# A minibinder for a ubiquinol-cytochrome c chaperone domain protein

The starting design is a 74-residue minibinder that sets its second and third helices against a mostly helical target, a ubiquinol-cytochrome c chaperone domain-containing protein from Sphingomonadales.

Target sequence: MSFFSKIFSRDNPNAKMQPLYDAIVSEGRQLGWYEEAQVPDSLDGRFDMIAAIFSLVLIRLEKDEERGQEIAWLTEIFIQDMDGQLRQIGIGDMIVGKHVGRIIGALGGRVGAYRDALQQDADLREAIVRNIFRGEKPDDAALDILASRLSAYHAALQDRETDAIVAGQLPDSGRAA

Starting design: DKEEKLEKIEKLKEELKAKLKEKAEKDGGTPDEEYGGKLFFAEIYFKRLKSQIRTGDPDFDPNAKELFDFFLDN

Computed backbone of the complex, before any changes:
Amino acid sequence: MSFFSKIFSRDNPNAKMQPLYDAIVSEGRQLGWYEEAQVPDSLDGRFDMIAAIFSLVLIRLEKDEERGQEIAWLTEIFIQDMDGQLRQIGIGDMIVGKHVGRIIGALGGRVGAYRDALQQDADLREAIVRNIFRGEKPDDAALDILASRLSAYHAALQDRETDAIVAGQLPDSGRAA
Amino acid sequence: DKEEKLEKIEKLKEELKAKLKEKAEKDGGTPDEEYGGKLFFAEIYFKRLKSQIRTGDPDFDPNAKELFDFFLDN
């Protein structure tokens, strides 16, 4: 069975990470991102928020050298979810493998951009405009709200136990405290 | 031996990174966006392989050929 077939197999044990993935999706759907931070309430905006929360969780989990299996499982679920959504919009099956590679590259780019902004001196606002607003800069006030809340979410993840996160116990993203 | 397997996986990781860099330079793309993203995800799967070695996971694939094919063909 090829590597690609193993990722999309229903016998893949990555289902153990489904509760965390579901929690990530739930956090990315919190209304505050859309109502207060003006993230577009569209398919693209919802995807971009889920990808952002996913990125912050990955950045948190990569600190723990013993969680490589859980990280890989979580990533596989994200790819499966993205591949399923793309098939629903009619992308042809014959190019699925190449399309999955592009999804992986784009997601890794997001994770890298958020890591640089949150752990180094890169500009988080630039990462947000590119990866959540897709180059269409919002009002400065909305951008400040989103940057502040993502930074706070990052900090909240740092303070939470790894085992709790792996079990799907994430901080609240759409509300202060 | 676990230490021997870990050395093999590290060698394969460095080999993949070198091939991904070579491909990105040859294609003339934007190296930091596409190349960096693929490197990040390749490192995730190498962390998985190392974790499988450390825990004795029966699903461990010591060859990693399919991993190379996946990232180099996409």

From the binder's second helix, Phe40, Phe41, Ile44 and Tyr45 cover a largely nonpolar surface, while Arg48 forms a salt bridge with target Glu76. From the third, Leu67 and Phe70 meet target Phe3, and Glu66 pairs with target Lys6. Binder Asn74 hydrogen-bonds to the backbone of target Lys98.

Every structure and every gain, loss or tie described here is computed, not measured. Each step makes one or more swaps in the working design, the best so far, and is compared with it.

## Ile44Val

In what direction, if any, would Ile44Val move binding? Predicted binding stays about where it is. Valine is one carbon shorter but still reaches target Ile71 and Ala72, which may explain the tolerance. Nearby, binder Phe41 trades target Thr75 for Phe4. The working design keeps isoleucine.

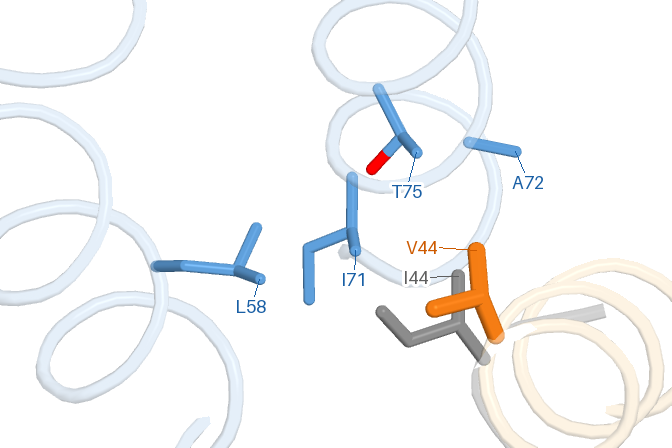
Ile44Val beside target Leu58, Ile71, Ala72 and Thr75, with the old side chain gray, the new one orange and target residues blue. In every panel, a dashed line is a polar contact in that particular model; a bond that most other predictions lack is treated as absent in the text.

## Phe41Trp and Arg48Asn

How do Phe41Trp and Arg48Asn alter the interaction? The predicted interaction is diminished, and no reliable pose emerges. Binder Phe41 normally lies against target Thr75, Ile104, Leu107 and Gly108, where tryptophan may be too bulky. Asparagine, short and neutral, cannot reproduce the salt bridge to target Glu76. Either could be responsible, and both are dropped.

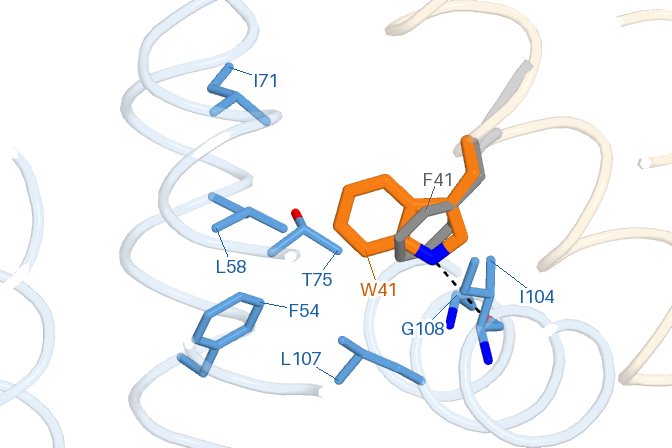
Phe41Trp among target Leu58, Thr75, Ile104, Leu107 and Gly108.

## Ser51Ala, Asp57Asn and Glu66Val

What impact do Ser51Ala, Asp57Asn and Glu66Val have on the bound state? It is predicted to be destabilised, with the binder's placement uncertain. Binder Ser51 and Asp57 only graze the target around Gln69, whereas valine at 66 gives up the charge that pairs with target Lys6. That is a plausible cause, though untested alone. None is kept.

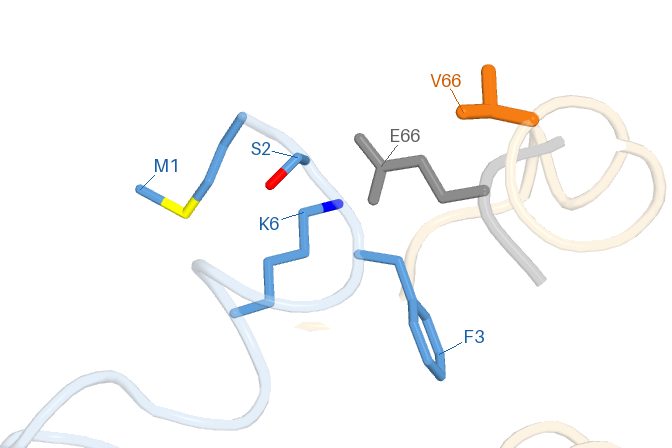
Glu66Val near target Ser2, Phe3 and Lys6.

## Glu33Gln, Phe40Tyr and Asp59Tyr

Are Glu33Gln, Phe40Tyr and Asp59Tyr likely to reinforce the interaction? Yes, it is predicted to strengthen. Binder Glu33 only skims target Gly105, but glutamine, whose amide both donates and accepts hydrogen bonds, bonds to target Arg130 and Asn131. Binder Tyr40 keeps target Val111 and exchanges contact with Leu58 for a hydrogen bond to Glu62. In the binder's loop, Tyr59 finds target Pro13, where aspartate had no steady partner. The three share the credit and enter the working design.

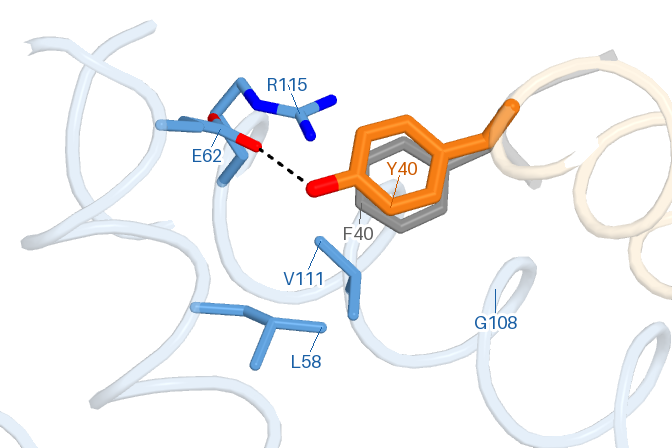
Phe40Tyr with target Leu58, Glu62, Val111 and Arg115.

## Tyr45Leu, Arg48Tyr and Phe60Gln

Which way, if any, would Tyr45Leu, Arg48Tyr and Phe60Gln move binding? Predicted binding hardly moves. Binder Leu45 loses tyrosine's hydrogen bonds to target Ala72 and Glu76 but meets Phe8 and Thr75. Binder Tyr48 gives up the salt bridge and hydrogen-bonds to target Asn12 and Trp73, while binder Gln60 loses the ring's contacts with target Lys6 and Asn12. Gains and losses seem to cancel, and the working design stands.

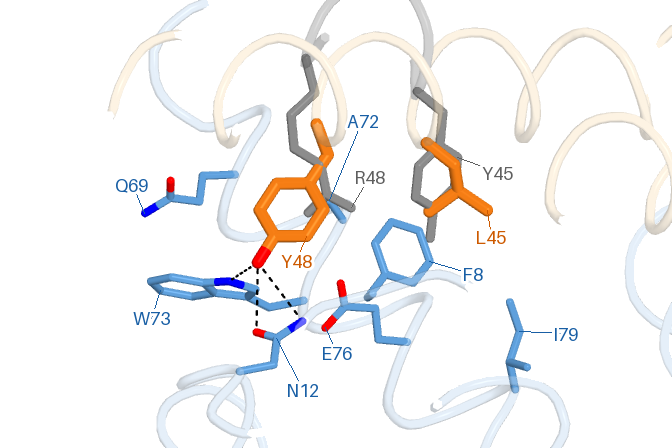
Arg48Tyr and Tyr45Leu with target Phe8, Asn12, Ala72, Trp73 and Glu76.

## Tyr45Phe

How does Tyr45Phe alter the interaction? The predicted interaction is enhanced. Removing the hydroxyl costs hydrogen bonds to target Glu76 and the backbone of Ala72, yet the ring stays against Phe3, Ala72 and Glu76 and adds Thr75. Binder Ile44 also regains target Ala72, although binder Phe70 loses target Val100 and Ile104. Perhaps those hydrogen bonds do not repay the cost of taking a hydroxyl out of water. The swap is kept.

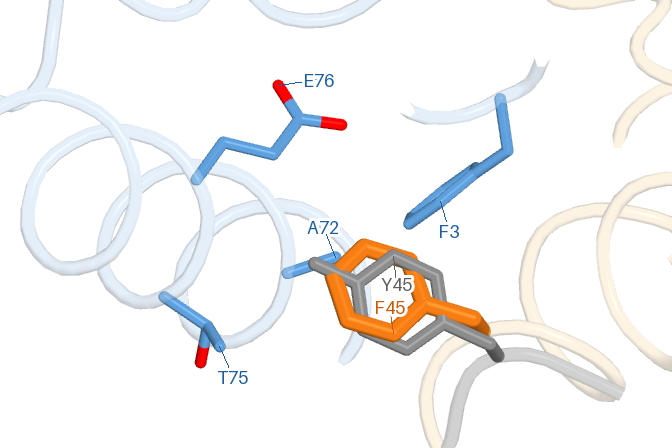
Tyr45Phe against target Phe3, Ala72, Thr75 and Glu76.

## Tyr59Asn and Phe60Pro

What do Tyr59Asn and Phe60Pro do to the bound state? It is destabilised in the prediction. Binder Tyr59 covers target Asp11 and Pro13 and bonds to the Asp11 backbone, whereas asparagine just brushes Phe8. Proline at 60 loses target Asn12 and restricts the binder's backbone. Without its two rings, the loop probably offers too little surface here. Both swaps are discarded.

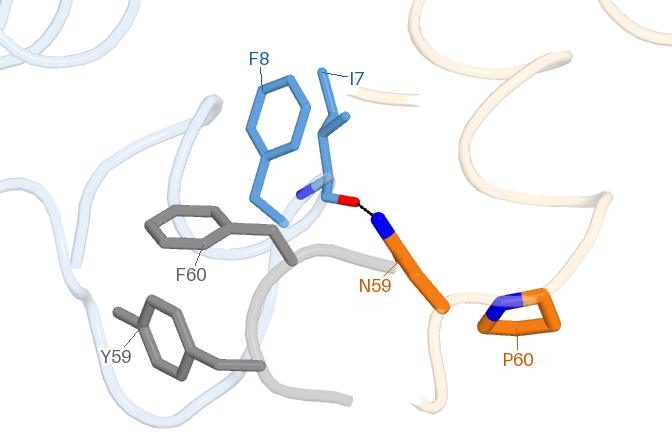
Tyr59Asn and Phe60Pro near target Ile7 and Phe8, with the old binder laid onto the new pose.

## Phe41Leu, Phe60Trp and Phe71Met

Are Phe41Leu, Phe60Trp and Phe71Met likely to reinforce the interaction? No, it is predicted to be severely undermined, and the pose becomes unreliable. Leucine may underfill the site between target Leu58, Thr75 and Leu107. Tryptophan enlarges the ring beside target Asn12, and methionine replaces one that only grazes target Ile104. The effects cannot be separated, and none is retained.

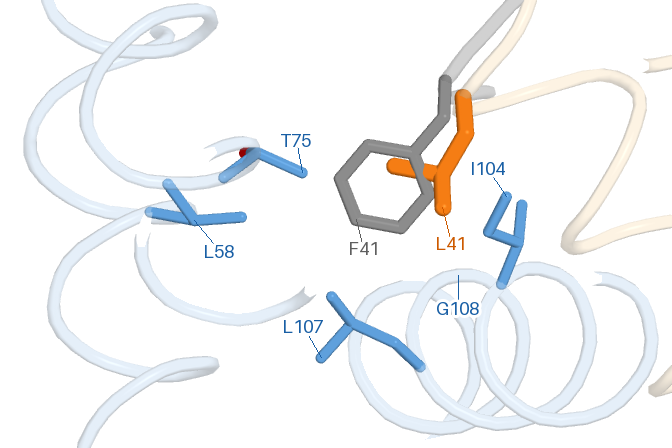
Phe41Leu among target Leu58, Thr75, Ile104, Leu107 and Gly108.

## Lys38Thr and Asp61Ile

In what direction would Lys38Thr and Asp61Ile move binding, if at all? Upward, by prediction. Binder position 38 stays in faint contact with target Gly105, and position 61 keeps its hydrogen bond to target Lys6, which uses the binder's backbone and so needs no particular side chain. Binder Gln33 even loses its bond to target Arg130. The contacts do not explain the gain, but both swaps join the working design.

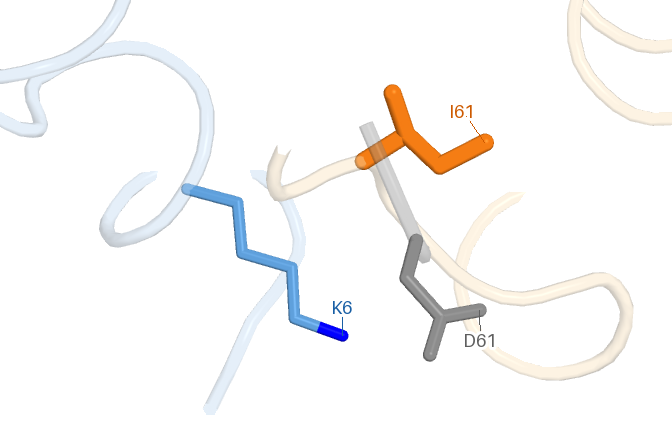
Asp61Ile beside target Lys6, with the old binder laid onto the new pose.

## Phe41Met and Ile44Val

How do Phe41Met and Ile44Val change the interaction? They are predicted to diminish it. Methionine keeps most of the ring's partners but loses target Leu58, while valine holds target Ile71 and Ala72 as before. Since valine alone made little difference in an earlier design, suspicion falls on methionine. Neither is carried forward.

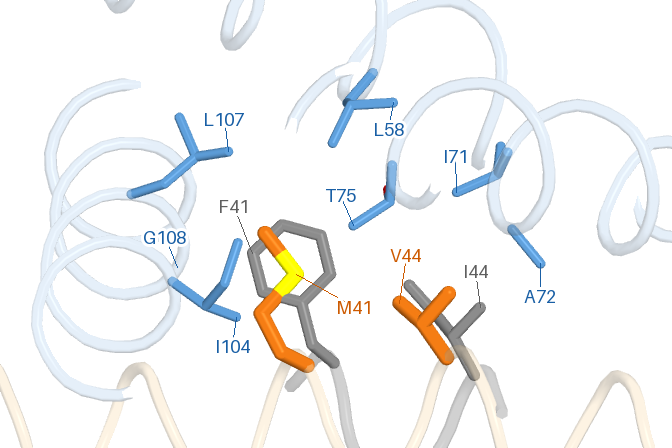
Phe41Met and Ile44Val with target Leu58, Ile71, Ala72, Thr75 and Leu107.

## Gln33Phe, Phe45Met and Arg48Glu

How do Gln33Phe, Phe45Met and Arg48Glu affect the bound state? It is predicted to be greatly destabilised, with no dependable pose. Glutamate puts a negative charge where arginine pairs with target Glu76, inviting repulsion. The binder also loses its ring over target Ala72 and Thr75, and its polar group near target Arg130. Any of these may contribute, and all are dropped.

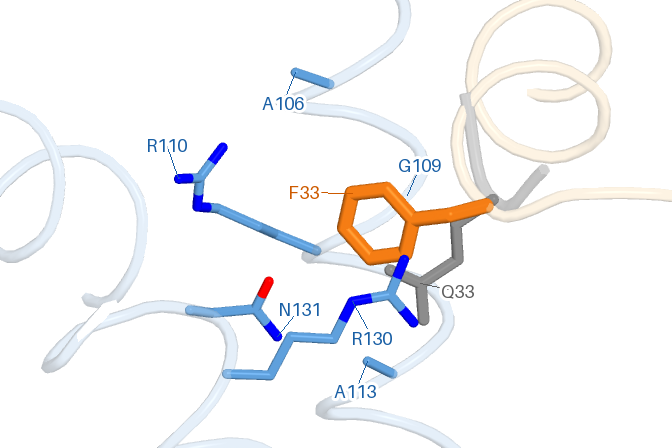
Gln33Phe near target Gly109, Ala113, Arg130 and Asn131.

## Phe41Met

Is Phe41Met alone likely to reinforce the interaction? No, the prediction is that it undermines it. Methionine still touches target Ile104, Leu107 and Gly108, but loses Leu58 and Thr75. A slim, flexible chain apparently cannot span this site as the flat ring does, which also fits the earlier result with Ile44Val. Phenylalanine stays.

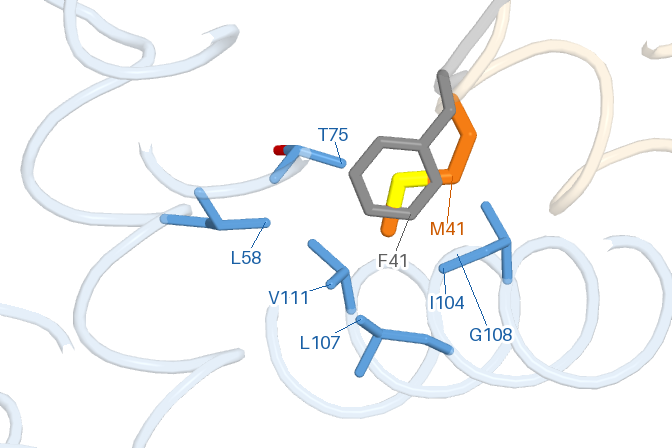
Phe41Met with target Leu58, Thr75, Ile104, Leu107 and Gly108.

## Gln33Met, Ile44Thr and Asn74Glu

Which way, if any, would Gln33Met, Ile44Thr and Asn74Glu move binding? Sharply downward, by prediction. Binder position 33 has only light contacts before and after. Threonine keeps target Ile71 and Ala72 but brings a hydroxyl to that nonpolar surface. Glutamate's side chain, unlike asparagine's, cannot donate a hydrogen bond, and binder position 74 loses its bond to the target Lys98 backbone and its contact with Gly101. These last two swaps look the likelier causes. All three are set aside.

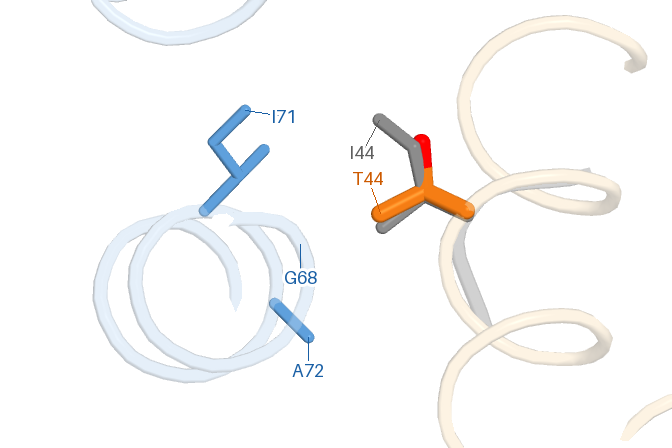
Ile44Thr beside target Gly68, Ile71 and Ala72.

## Tyr59Met, Pro62Phe and Leu67Phe

How do Tyr59Met, Pro62Phe and Leu67Phe alter the interaction? The predicted interaction is greatly diminished. Methionine makes only glancing contacts where tyrosine rests on target Asn12 and Pro13. Binder Phe62 loses proline's contact with target Phe3, though binder Phe67 still reaches it. Target Lys6 loses both its hydrogen bond from binder Ile61 and its salt bridge with binder Glu66, suggesting a disturbed loop. The working design is unchanged.

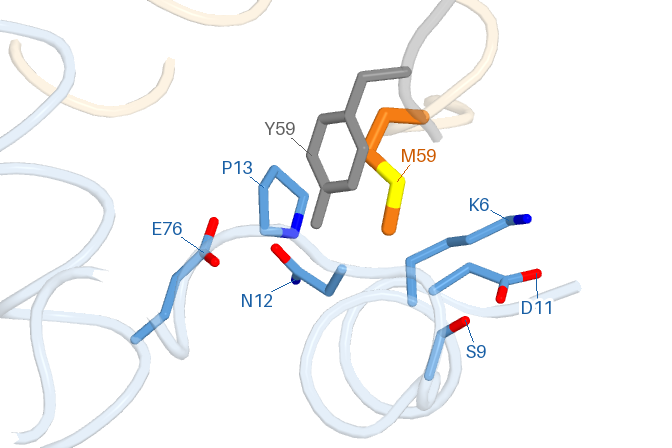
Tyr59Met near target Lys6, Asp11, Asn12 and Pro13.

## Asp73Lys

What impact does Asp73Lys have on the bound state? It is predicted to be stabilised. Both side chains only graze target Lys98, and a second positive charge there is no obvious advantage. Elsewhere, binder Phe60 gains target Ser9 and binder Phe70 gains target Val100. The benefit may be indirect, since the swapped residue's own contacts do not account for it. Lysine enters the working design.

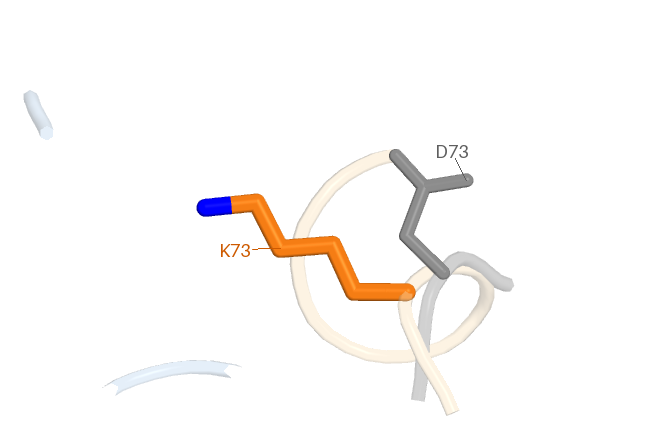
Asp73Lys, with no target residue close enough to be drawn.

## Gly29Ser, Arg48Lys and Asn63Gln

Are Gly29Ser, Arg48Lys and Asn63Gln likely to reinforce the interaction? No, a large weakening is predicted. Binder position 29 has no steady target contact either way. Lysine preserves the salt bridge to target Glu76 but trades a hydrogen bond to Gln69 for one to Asn12. Binder Gln63 bonds to the target Ile7 backbone, where asparagine only skims Lys6. Meanwhile, binder Phe60 loses target Ser9, Asp11 and Asn12, so the new contacts may come at the loop's expense. None of the swaps is kept.

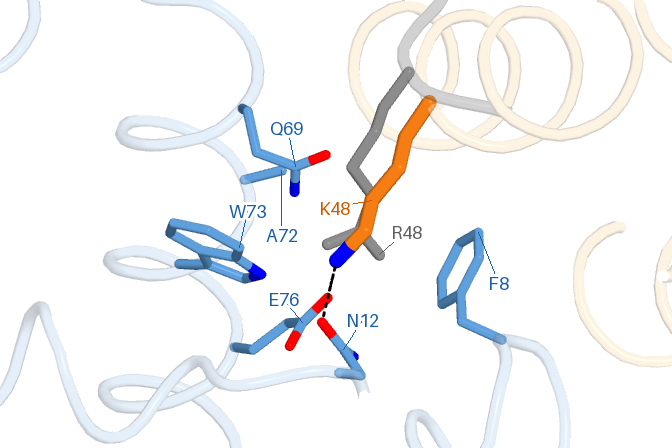
Arg48Lys with target Phe8, Asn12, Gln69, Ala72 and Glu76.

## Ile44Val and Asn63Gln

In what direction, if any, would Ile44Val and Asn63Gln move binding? Predicted binding falls steeply. Valine again keeps target Ile71 and Ala72, but glutamine now lies against target Phe8 and the pose shifts. Binder Gln33 loses target Gly109, binder Phe60 loses target Ser9, and binder Arg48 loses its bond to target Gln69. Glutamine, shared with the previous step, is the likelier cause, though it is never tested alone. Both swaps are dropped.

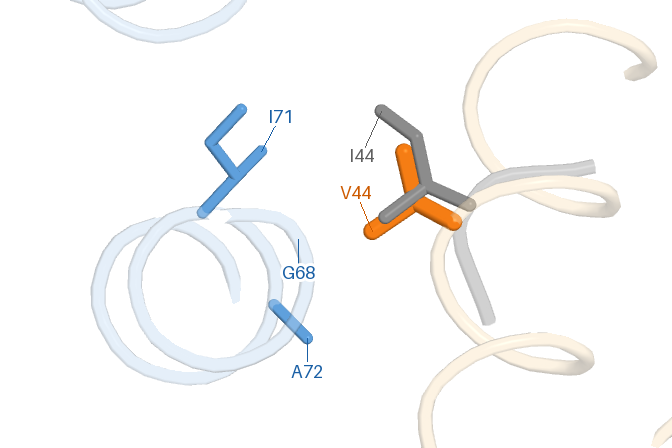
Ile44Val beside target Gly68, Ile71 and Ala72.

## What the target wants from a binder

The best design overall carries Glu33Gln, Lys38Thr, Phe40Tyr, Tyr45Phe, Asp59Tyr, Asp61Ile and Asp73Lys. It is predicted to bind far better than the start, with a confidently modelled interface.

Final design: DKEEKLEKIEKLKEELKAKLKEKAEKDGGTPDQEYGGTLYFAEIFFKRLKSQIRTGDPYFIPNAKELFDFFLKN

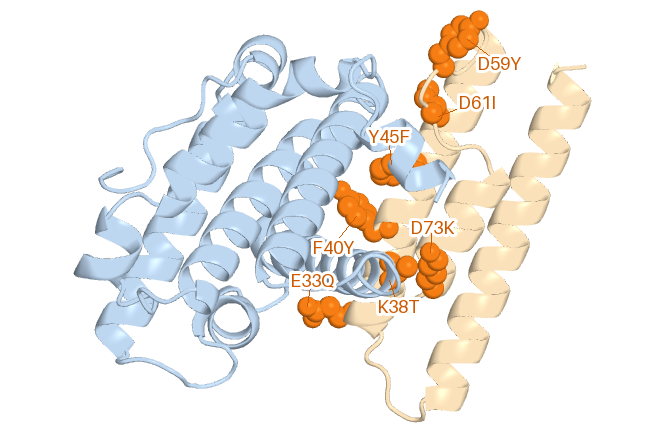
The whole final complex, with the target pale blue, the binder pale orange and side chains that differ from the start as orange spheres.

The predictions favor a nonpolar centre on the binder's second helix: phenylalanine at 41 spanning target Leu58 to Leu107, isoleucine or possibly valine at 44 against target Ile71, and phenylalanine rather than tyrosine at 45 over target Ala72 and Thr75. Binder Pro62, Leu67 and Phe70 form another nonpolar patch around target Phe3.

Around these patches, the favored design places polar partners: Gln33 for target Arg130 and Asn131, Tyr40 for target Glu62, Arg48 for target Gln69 and Glu76, Glu66 for target Lys6, and Asn74 for the target backbone at Gly101. It also keeps rings at binder positions 59 and 60, beside the target's loop. Binder Thr38, Ile61 and Lys73 are favored without a clear explanation from contacts.

The clearest thing to avoid is methionine at binder position 41. On the weaker evidence of combined swaps, the predictions also discourage leucine or tryptophan there, threonine at 44, a negative charge at 48 or 74, loss of the acid at 66, removal of the loop's rings or Pro62, and glutamine at 63.